# Mutating a minibinder against a Georgenia anti-sigma factor

The target is an anti-sigma regulatory factor (Ser/Thr protein kinase) from Georgenia, or possibly one domain of it: MNQPLPAESYPPQDYEVVAHWLLDRSEHLSTFRADLTQALRERGAAYSDGLSGVADRMVLVASELATNAIVHALPPTKVRLLVGDEEFVLDVIDHAPELPPAISEDRALGEGGAGLKIAQRVALDVAWYSEGGAKHVWARFPRR

The starting design is a 64-residue minibinder: SEEEIIEELREYNKFLKKEEKIYDEKLKKAGLSEAERADKIYNLIGPRMAVLNIIIEHYDKSQQ

Backbone model:
């Protein structure tokens, strides 16, 4: 229903972590974008043709979620790419014990909500959980 | 629909432009120099707008 992000949710445990990145600062975002694009191509994502290809959607969401983590959390910010049979998962990890992510239509830049709205528009789902002093915000995408 | 999502991305790009000004004022109140503010804004917003433009441009070419 139409509430704040739901209670904690975990990605399927049988998904494989196939890549990860450490993003200490916003200057790393452009290199990360290129690396993520390459990793997705190697794993069968459609070569990017905008919204019809999954890779551009994932790069957009990764950029928004990583920026949110960099702005609102203490370094290190980490991103993982998980792969299941039919899905990719982007998992963005920060180390600030912040309130659970919330969607806002009119949040100011750096307050987090506007990027989450975009992520929900282009991903199958966006969820979160906390574990071991870290917060994970993750999103699912179809592999095809 | 894909067209609806593209229009939302165009509006988000406009939103980021407005937020750029708000962020600049916040950094100015925090005492950062013009060069420091420009650097932070470029590094934080630039990559995101680049991805938006890539997606929007691909859609526009597909409509030609």
């Amino acid at each position: 229903m139409n509430q704040p992000l739901p209670a904690e949710s975990y990605p399927p445990q049988d998904y494989e972590v196939v890549a990860h990145w450490l993003l200490d600062r916003s200057e790393h975002l452009s290199t990360f974008r290129a690396d993520l694009t390459q990793a997705l191509r190697e794993r069968g994502a459609a070569y990017s043709d905008g919204l019809s290809g999954v890779a551009d959607r994932m790069v957009l969401v990764a950029s928004e979620l990583a920026t949110n983590a960099i702005v609102h959390a203490l370094p290190p910010t980490k991103v993982r790419l998980l792969v299941g049979d039919e899905e990719f998962v982007l998992d963005v990890i920060d180390h600030a014990p912040e309130l659970p992510p919330a969607i806002s239509e009119d949040r100011a830049l750096g307050e987090g909500g506007a990027g989450l709205k975009i992520a929900q528009r282009v991903a199958l789902d966006v969820a979160w959980y906390s574990e071991g002093g870290a917060k994970h915000v993750w999103a699912r995408f179809p592999r095809r | 629909s894909e067209e609806e999502i593209i229009e939302e991305l165009r509006e988000y790009n406009k939103f980021l432009k407005k937020e750029e000004k708000i962020y600049d004022e916040k950094l100015k109140k925090a005492g950062l120099s013009e060069a420091e503010r420009a650097d932070k804004i470029y590094n934080l917003i630039g990559p995101r707008m680049a991805v938006l433009n890539i997606i929007i441009e691909h859609y526009d070419k597909s409509q030609q």

The binder lays two helices across a site that mixes hydrophobic and charged side chains. Helix 1 runs from the target's L51 past I118 and R121 to L109. Helix 2 follows the target's D56, L60, E64 and T67 and reaches over to S26 and E27.

All structures and outcomes here are computed, not measured. Each candidate mutates the working design, meaning the best binder so far, and is compared with it.

## L52→F

Binder L52, in helix 2, rests against target L60. The complex with L52→F is predicted to be looser than the starting one.

The phenylalanine keeps L60 and reaches target E64, but binder R48 stops packing there, and contacts shift along helix 1. The ring may crowd its neighbours, and the leucine stays.

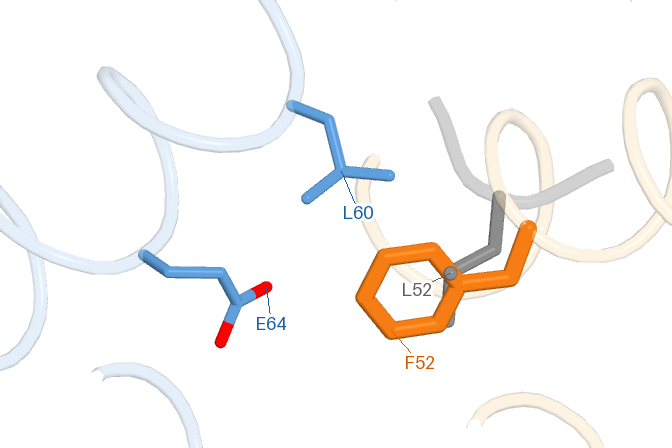
L52→F beside target L60 and E64, with the old side chain gray, the new one orange and target residues blue. In every panel, a dashed line is a polar contact in that particular model; the text follows the consensus of the predictions, so the two can differ.

## E19→S, N43→R and R48→I

Binder E19 touches target L109, and N43 touches target S26 and E27. Binder R48 lies along target S63, E64 and T67, forming a salt bridge with E64. So here's the deal with this variant: it is predicted to bind worse.

S19 loses steady contact, R43 keeps only S26, and I48 preserves the packing without the salt bridge. The missing charge pair is a plausible cause, though the mutations can't be separated. None is kept.

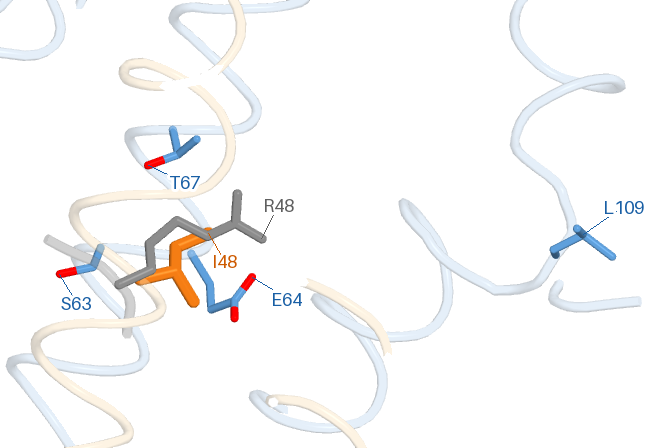
R48→I with target S63, E64, T67 and L109.

## K14→E

Binder K14, in helix 1, makes no lasting contact with the target. In the K14→E variant, the binder's predicted hold is essentially unchanged.

The glutamate finds no partner either, which probably explains why reversing the charge matters so little. The working design keeps K14.

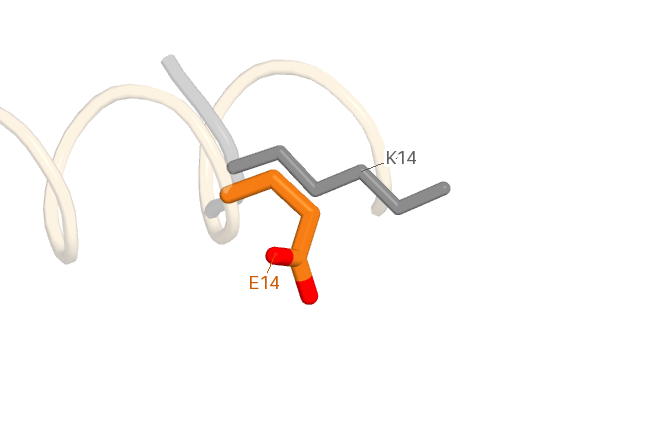
K14→E, with no target residue near enough to draw.

## V51→I and H58→E

In helix 2, V51 sits against target R33, V59 and L60, while H58 meets the target loop at D49 and G50. What this pair does to predicted binding is improve it.

I51 keeps V59 and L60 and trades R33 for target D56, while E58 only grazes target S48. Isoleucine's extra carbon may fill the hydrophobic patch better, but either mutation could be responsible. Both enter the working design.

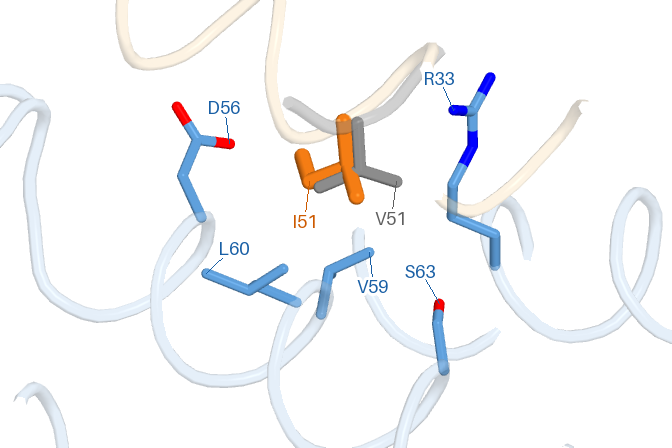
V51→I among target R33, D56, V59, L60 and S63.

## E8→D

Binder E8, in helix 1, lies against target R121 and forms a salt bridge with it. With E8→D, the modelled association seems to hold steady.

The shorter aspartate gives up the packing but keeps the bridge, suggesting that charge matters more here than length. E8 stays.

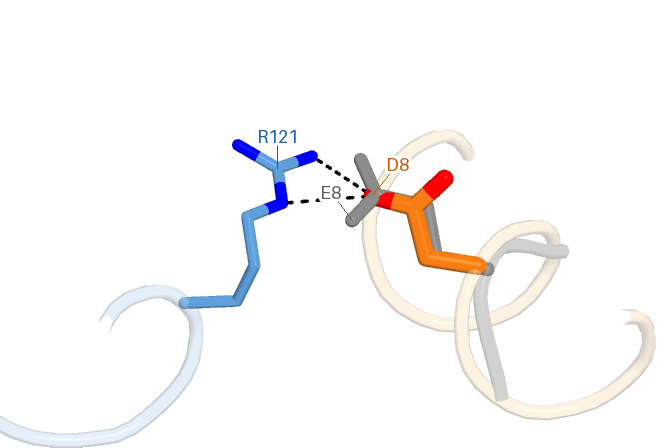
E8→D next to target R121.

## A50→M

Binder A50, in helix 2, just brushes target R33. The complex bearing A50→M is predicted to be about as tight as with the working design.

Methionine also only brushes R33, so its extra length apparently finds nothing to fill. It isn't carried forward.

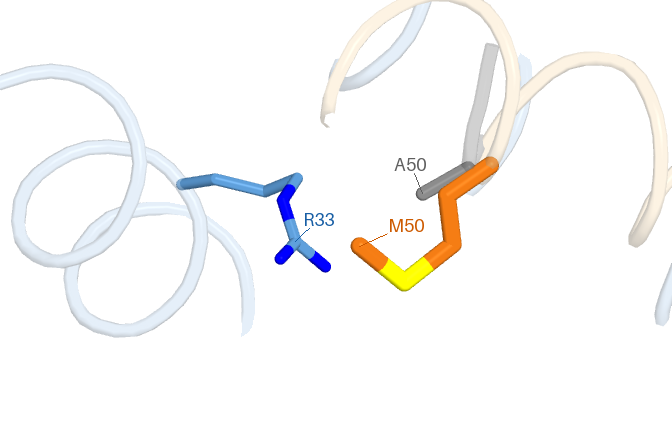
A50→M near target R33.

## I5→Q and K18→Q

In helix 1, I5 leans on target L51, and K18 has no regular partner. Here the story is that the variant is expected to bind worse.

Q5 still meets L51 and Q18 stays out of contact, while binder I51 loses target D56. A polar amide is probably a poorer match for leucine than isoleucine is, though position 18 may contribute. Both mutations are dropped.

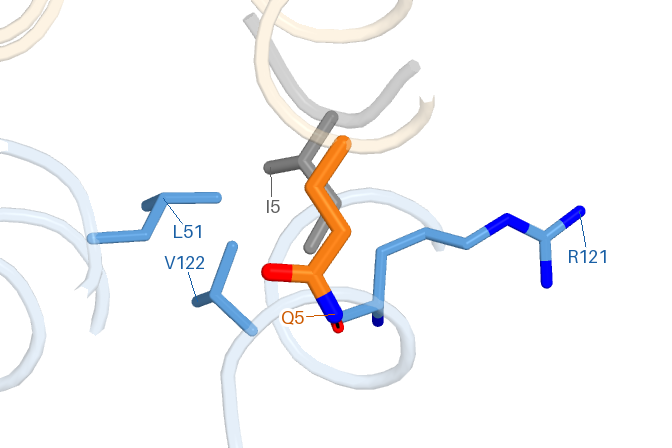
I5→Q with target L51, R121 and V122.

## P47→G

Binder P47 sits within helix 2, in glancing contact with target S30 and R33. In the P47→G variant, the binder's predicted hold is far stronger.

Glycine itself hardly touches R33, but its surroundings change. Binder K40 gains a salt bridge with target E27, and binder D39 is no longer close to that like charge. Binder N43 hydrogen-bonds to the backbone of target S30. Farther off, I5 gains target R121 and I55 loses target L51.

Removing the rigid proline ring likely lets the helix settle more comfortably against the target. G47 joins the working design.

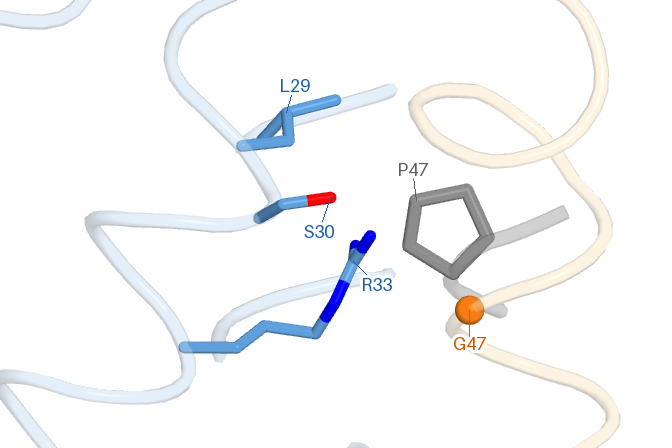
P47→G facing target L29, S30 and R33.

## E2→A, M49→I and I54→K

Binder E2, at the start of helix 1, now hydrogen-bonds to the backbone of target G50 and L51. In helix 2, M49 has no stable contact and I54 skims target D56. The computed effect of this trio is to improve binding.

A2 nestles against target L51, I49 remains off the interface, and K54 lies against D56 and forms a salt bridge. Binder Y42 and R48 also pick up target S30 and L60, respectively. The new charge pair and the small hydrophobic contact may both help. All three mutations are kept.

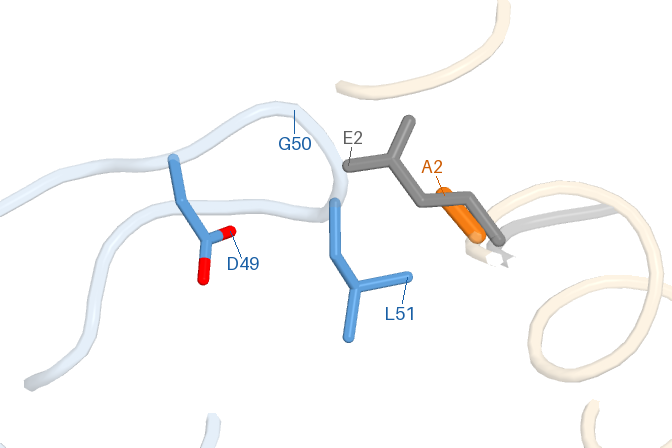
E2→A beside target D49, G50 and L51.

## E4→L, E19→D and Y42→T

Binder E4 and E19 lightly touch target R121 and L109, respectively. Binder Y42 rests on target S30, and its backbone hydrogen-bonds to target R33. With these mutations, the predicted association seems about the same.

L4 has no steady partner, D19 meets target A108, and T42 keeps the backbone bond, which needs no aromatic ring. Small gains and losses nearby may cancel out. The working design is unchanged.

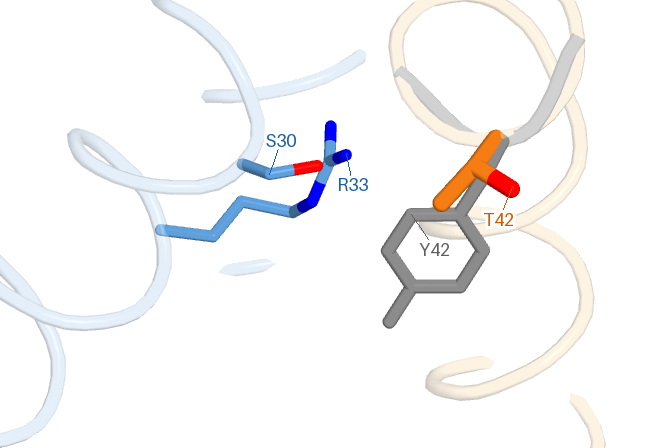
Y42→T with target S30 and R33.

## L9→I, R48→H and E58→A

Binder L9 touches target I118, and R48 spans target L60, S63, E64 and T67. Binder E58 now meets target S52 and bonds to the G53 backbone, close to the like charge of D56. The mutated complex is predicted to be looser.

I9 keeps I118, and A58 touches target D49. H48 hydrogen-bonds to S63 and E64 but loses the salt bridge with E64 and the reach to L60 and T67. Histidine may be too short and too weakly charged to replace arginine, though other contacts change too. Nothing is kept.

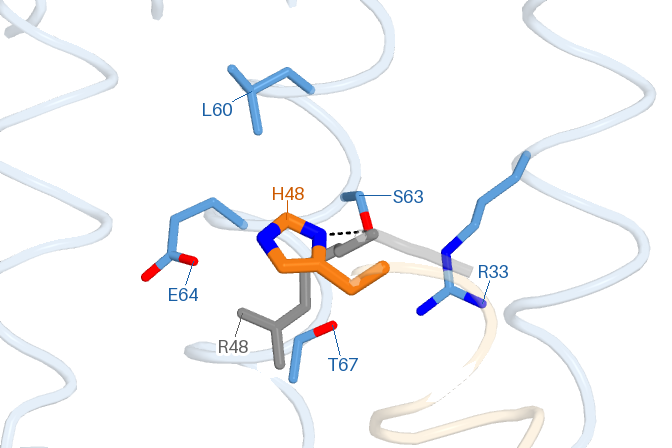
R48→H among target R33, L60, S63, E64 and T67.

## A2→E and L44→G

Binder A2 contacts target L51, and L44, in helix 2, contacts target T67. The upshot for this variant is worse predicted binding.

E2 bonds to the backbone of target G50 but sits near the negative D49. G44 gives up T67, and binder R48 loses target L60 and S63. Charge repulsion, lost packing and a floppier helix could each contribute, and neither mutation is adopted.

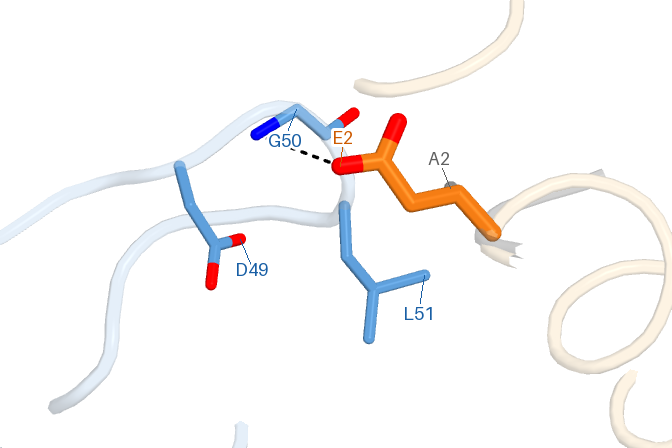
A2→E beside target D49, G50 and L51.

## L44→F, I55→E and E58→P

Binder L44 touches target T67, I55 tucks among target S52, D56, R57 and L60, and E58 engages target S52 and G53. In this variant, the binder's modelled hold is far weaker.

F44 adds target V71, but E55 loses the packing and puts a negative charge beside D56. P58 loses contact and may distort the helix. The changes at 55 and 58 look the most damaging, although none is tested alone. The set is discarded.

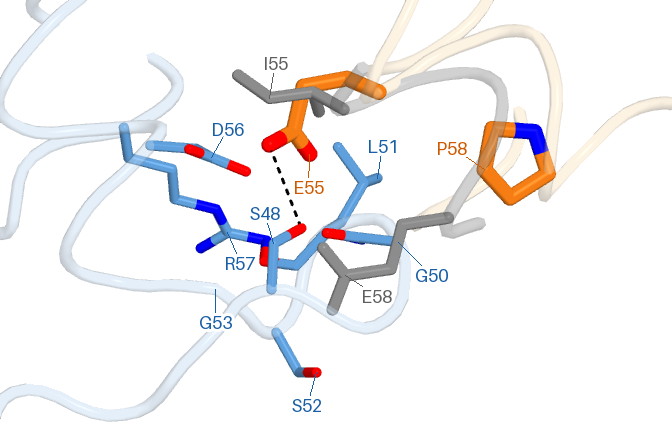
I55→E and E58→P near target S52, G53, D56 and R57.

## L44→Y and G47→E

Binder L44 lies on target T67, while G47 only skirts target R33. What this pair does to predicted binding is reduce it sharply.

Y44 touches target T67 and V71, and E47 gains a hydrogen bond to target S30 and a salt bridge with R33. However, binder Y42 loses S30 and R33, and binder N43 loses its bond to the S30 backbone. Added bulk at either position may disturb a close fit that is worth more than the new bridge. L44 and G47 stay.

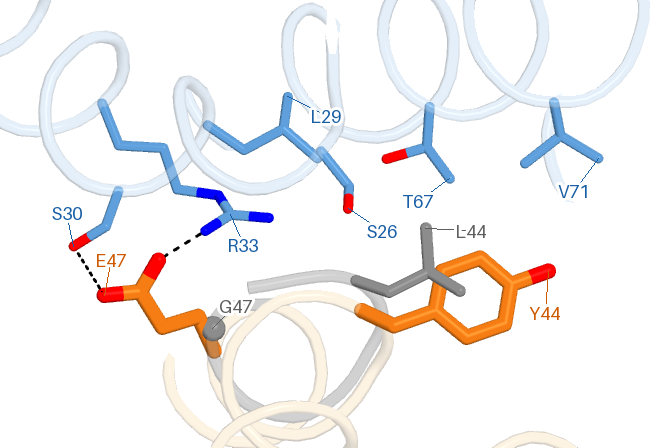
L44→Y and G47→E with target S30, R33, T67 and V71.

## N43→D

Binder N43 touches target S26 and E27 and makes hydrogen bonds with S30 and R33. With N43→D, the computed association seems to hold.

D43 still bonds to S30 and, through its own backbone, to R33. Preserving those links may be why the added charge is tolerated. The working design retains N43.

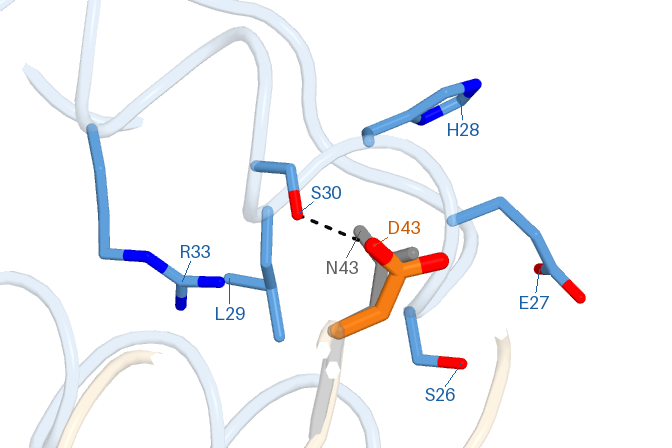
N43→D among target S26, E27, S30 and R33.

## F15→L, R48→L and E58→Q

Binder F15, in helix 1, covers target A108 and L109. R48 pairs with target E64, and E58 meets target S52 and G53. The complex with these mutations is expected to be looser.

L15 shifts to target R107, and Q58 makes only faint contact. L48 touches target S63 and E64 but cannot form a salt bridge. That loss fits the other replacements of R48, though it again comes with other mutations. None is retained.

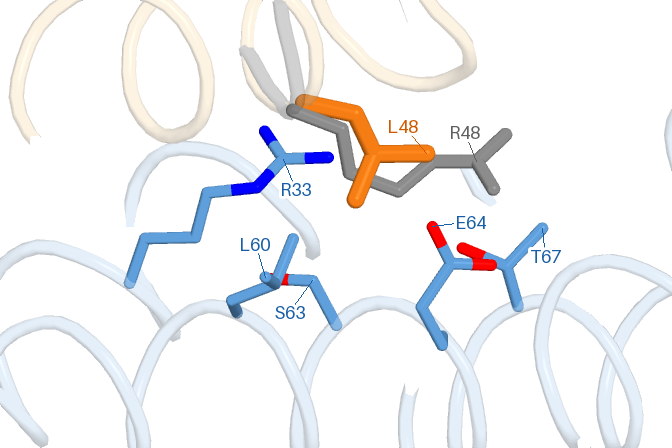
R48→L with target R33, L60, S63, E64 and T67.

## E19→I, L44→F and Y59→Q

Binder E19 grazes target L109, L44 sits on target T67, and Y59 brushes target G50 and L51. So here's the deal: this variant is predicted to bind worse.

I19 scarcely reaches target G110, F44 spreads over target S26, L29, T67, I70 and V71, and Q59 bonds to the L51 backbone. Meanwhile, binder I5 loses target R121 and Y42 loses target S30. The contacts don't clearly explain the result, and the candidate is set aside.

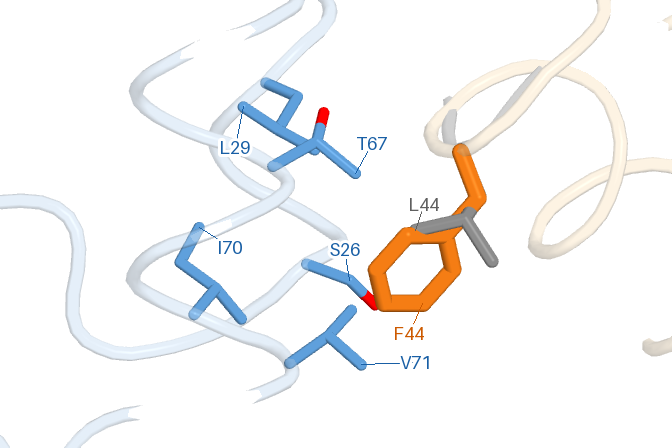
L44→F among target S26, L29, T67, I70 and V71.

## The final design

The best design carries E2→A, P47→G, M49→I, V51→I, I54→K and H58→E. Its interface is modelled with confidence, and it is predicted to bind far better than the start.

Its sequence is: SAEEIIEELREYNKFLKKEEKIYDEKLKKAGLSEAERADKIYNLIGGRIAILNKIIEEYDKSQQ

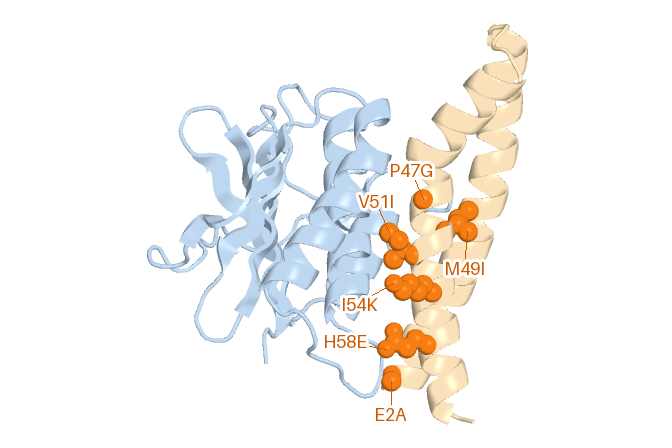
The final complex, with the target pale blue, the binder pale orange and side chains that differ from the start as orange spheres.

## What this target wants

The predictions favor aliphatic side chains over the target's hydrophobic patches: binder A2, I5 and I6 on target L51, L9 on target I118, and I51, L52 and I55 around target L60. Binder Y12 adds a hydrogen bond to target E64, and F15 covers target A108 and L109.

They also favor complementary charges: an acid at binder position 8 for target R121, and K40, R48 and K54 for target E27, E64 and D56, respectively. The clearest single gain comes from glycine in place of proline at binder position 47, opposite target S30 and R33.

They disfavor phenylalanine at binder position 52. Candidates that replace R48 or L44, make position 5 polar, or put glutamate at 2, 47 or 55 also fare worse, though that evidence comes from combined mutations. Extra contacts alone are no guarantee of tighter predicted binding, especially when they displace existing ones.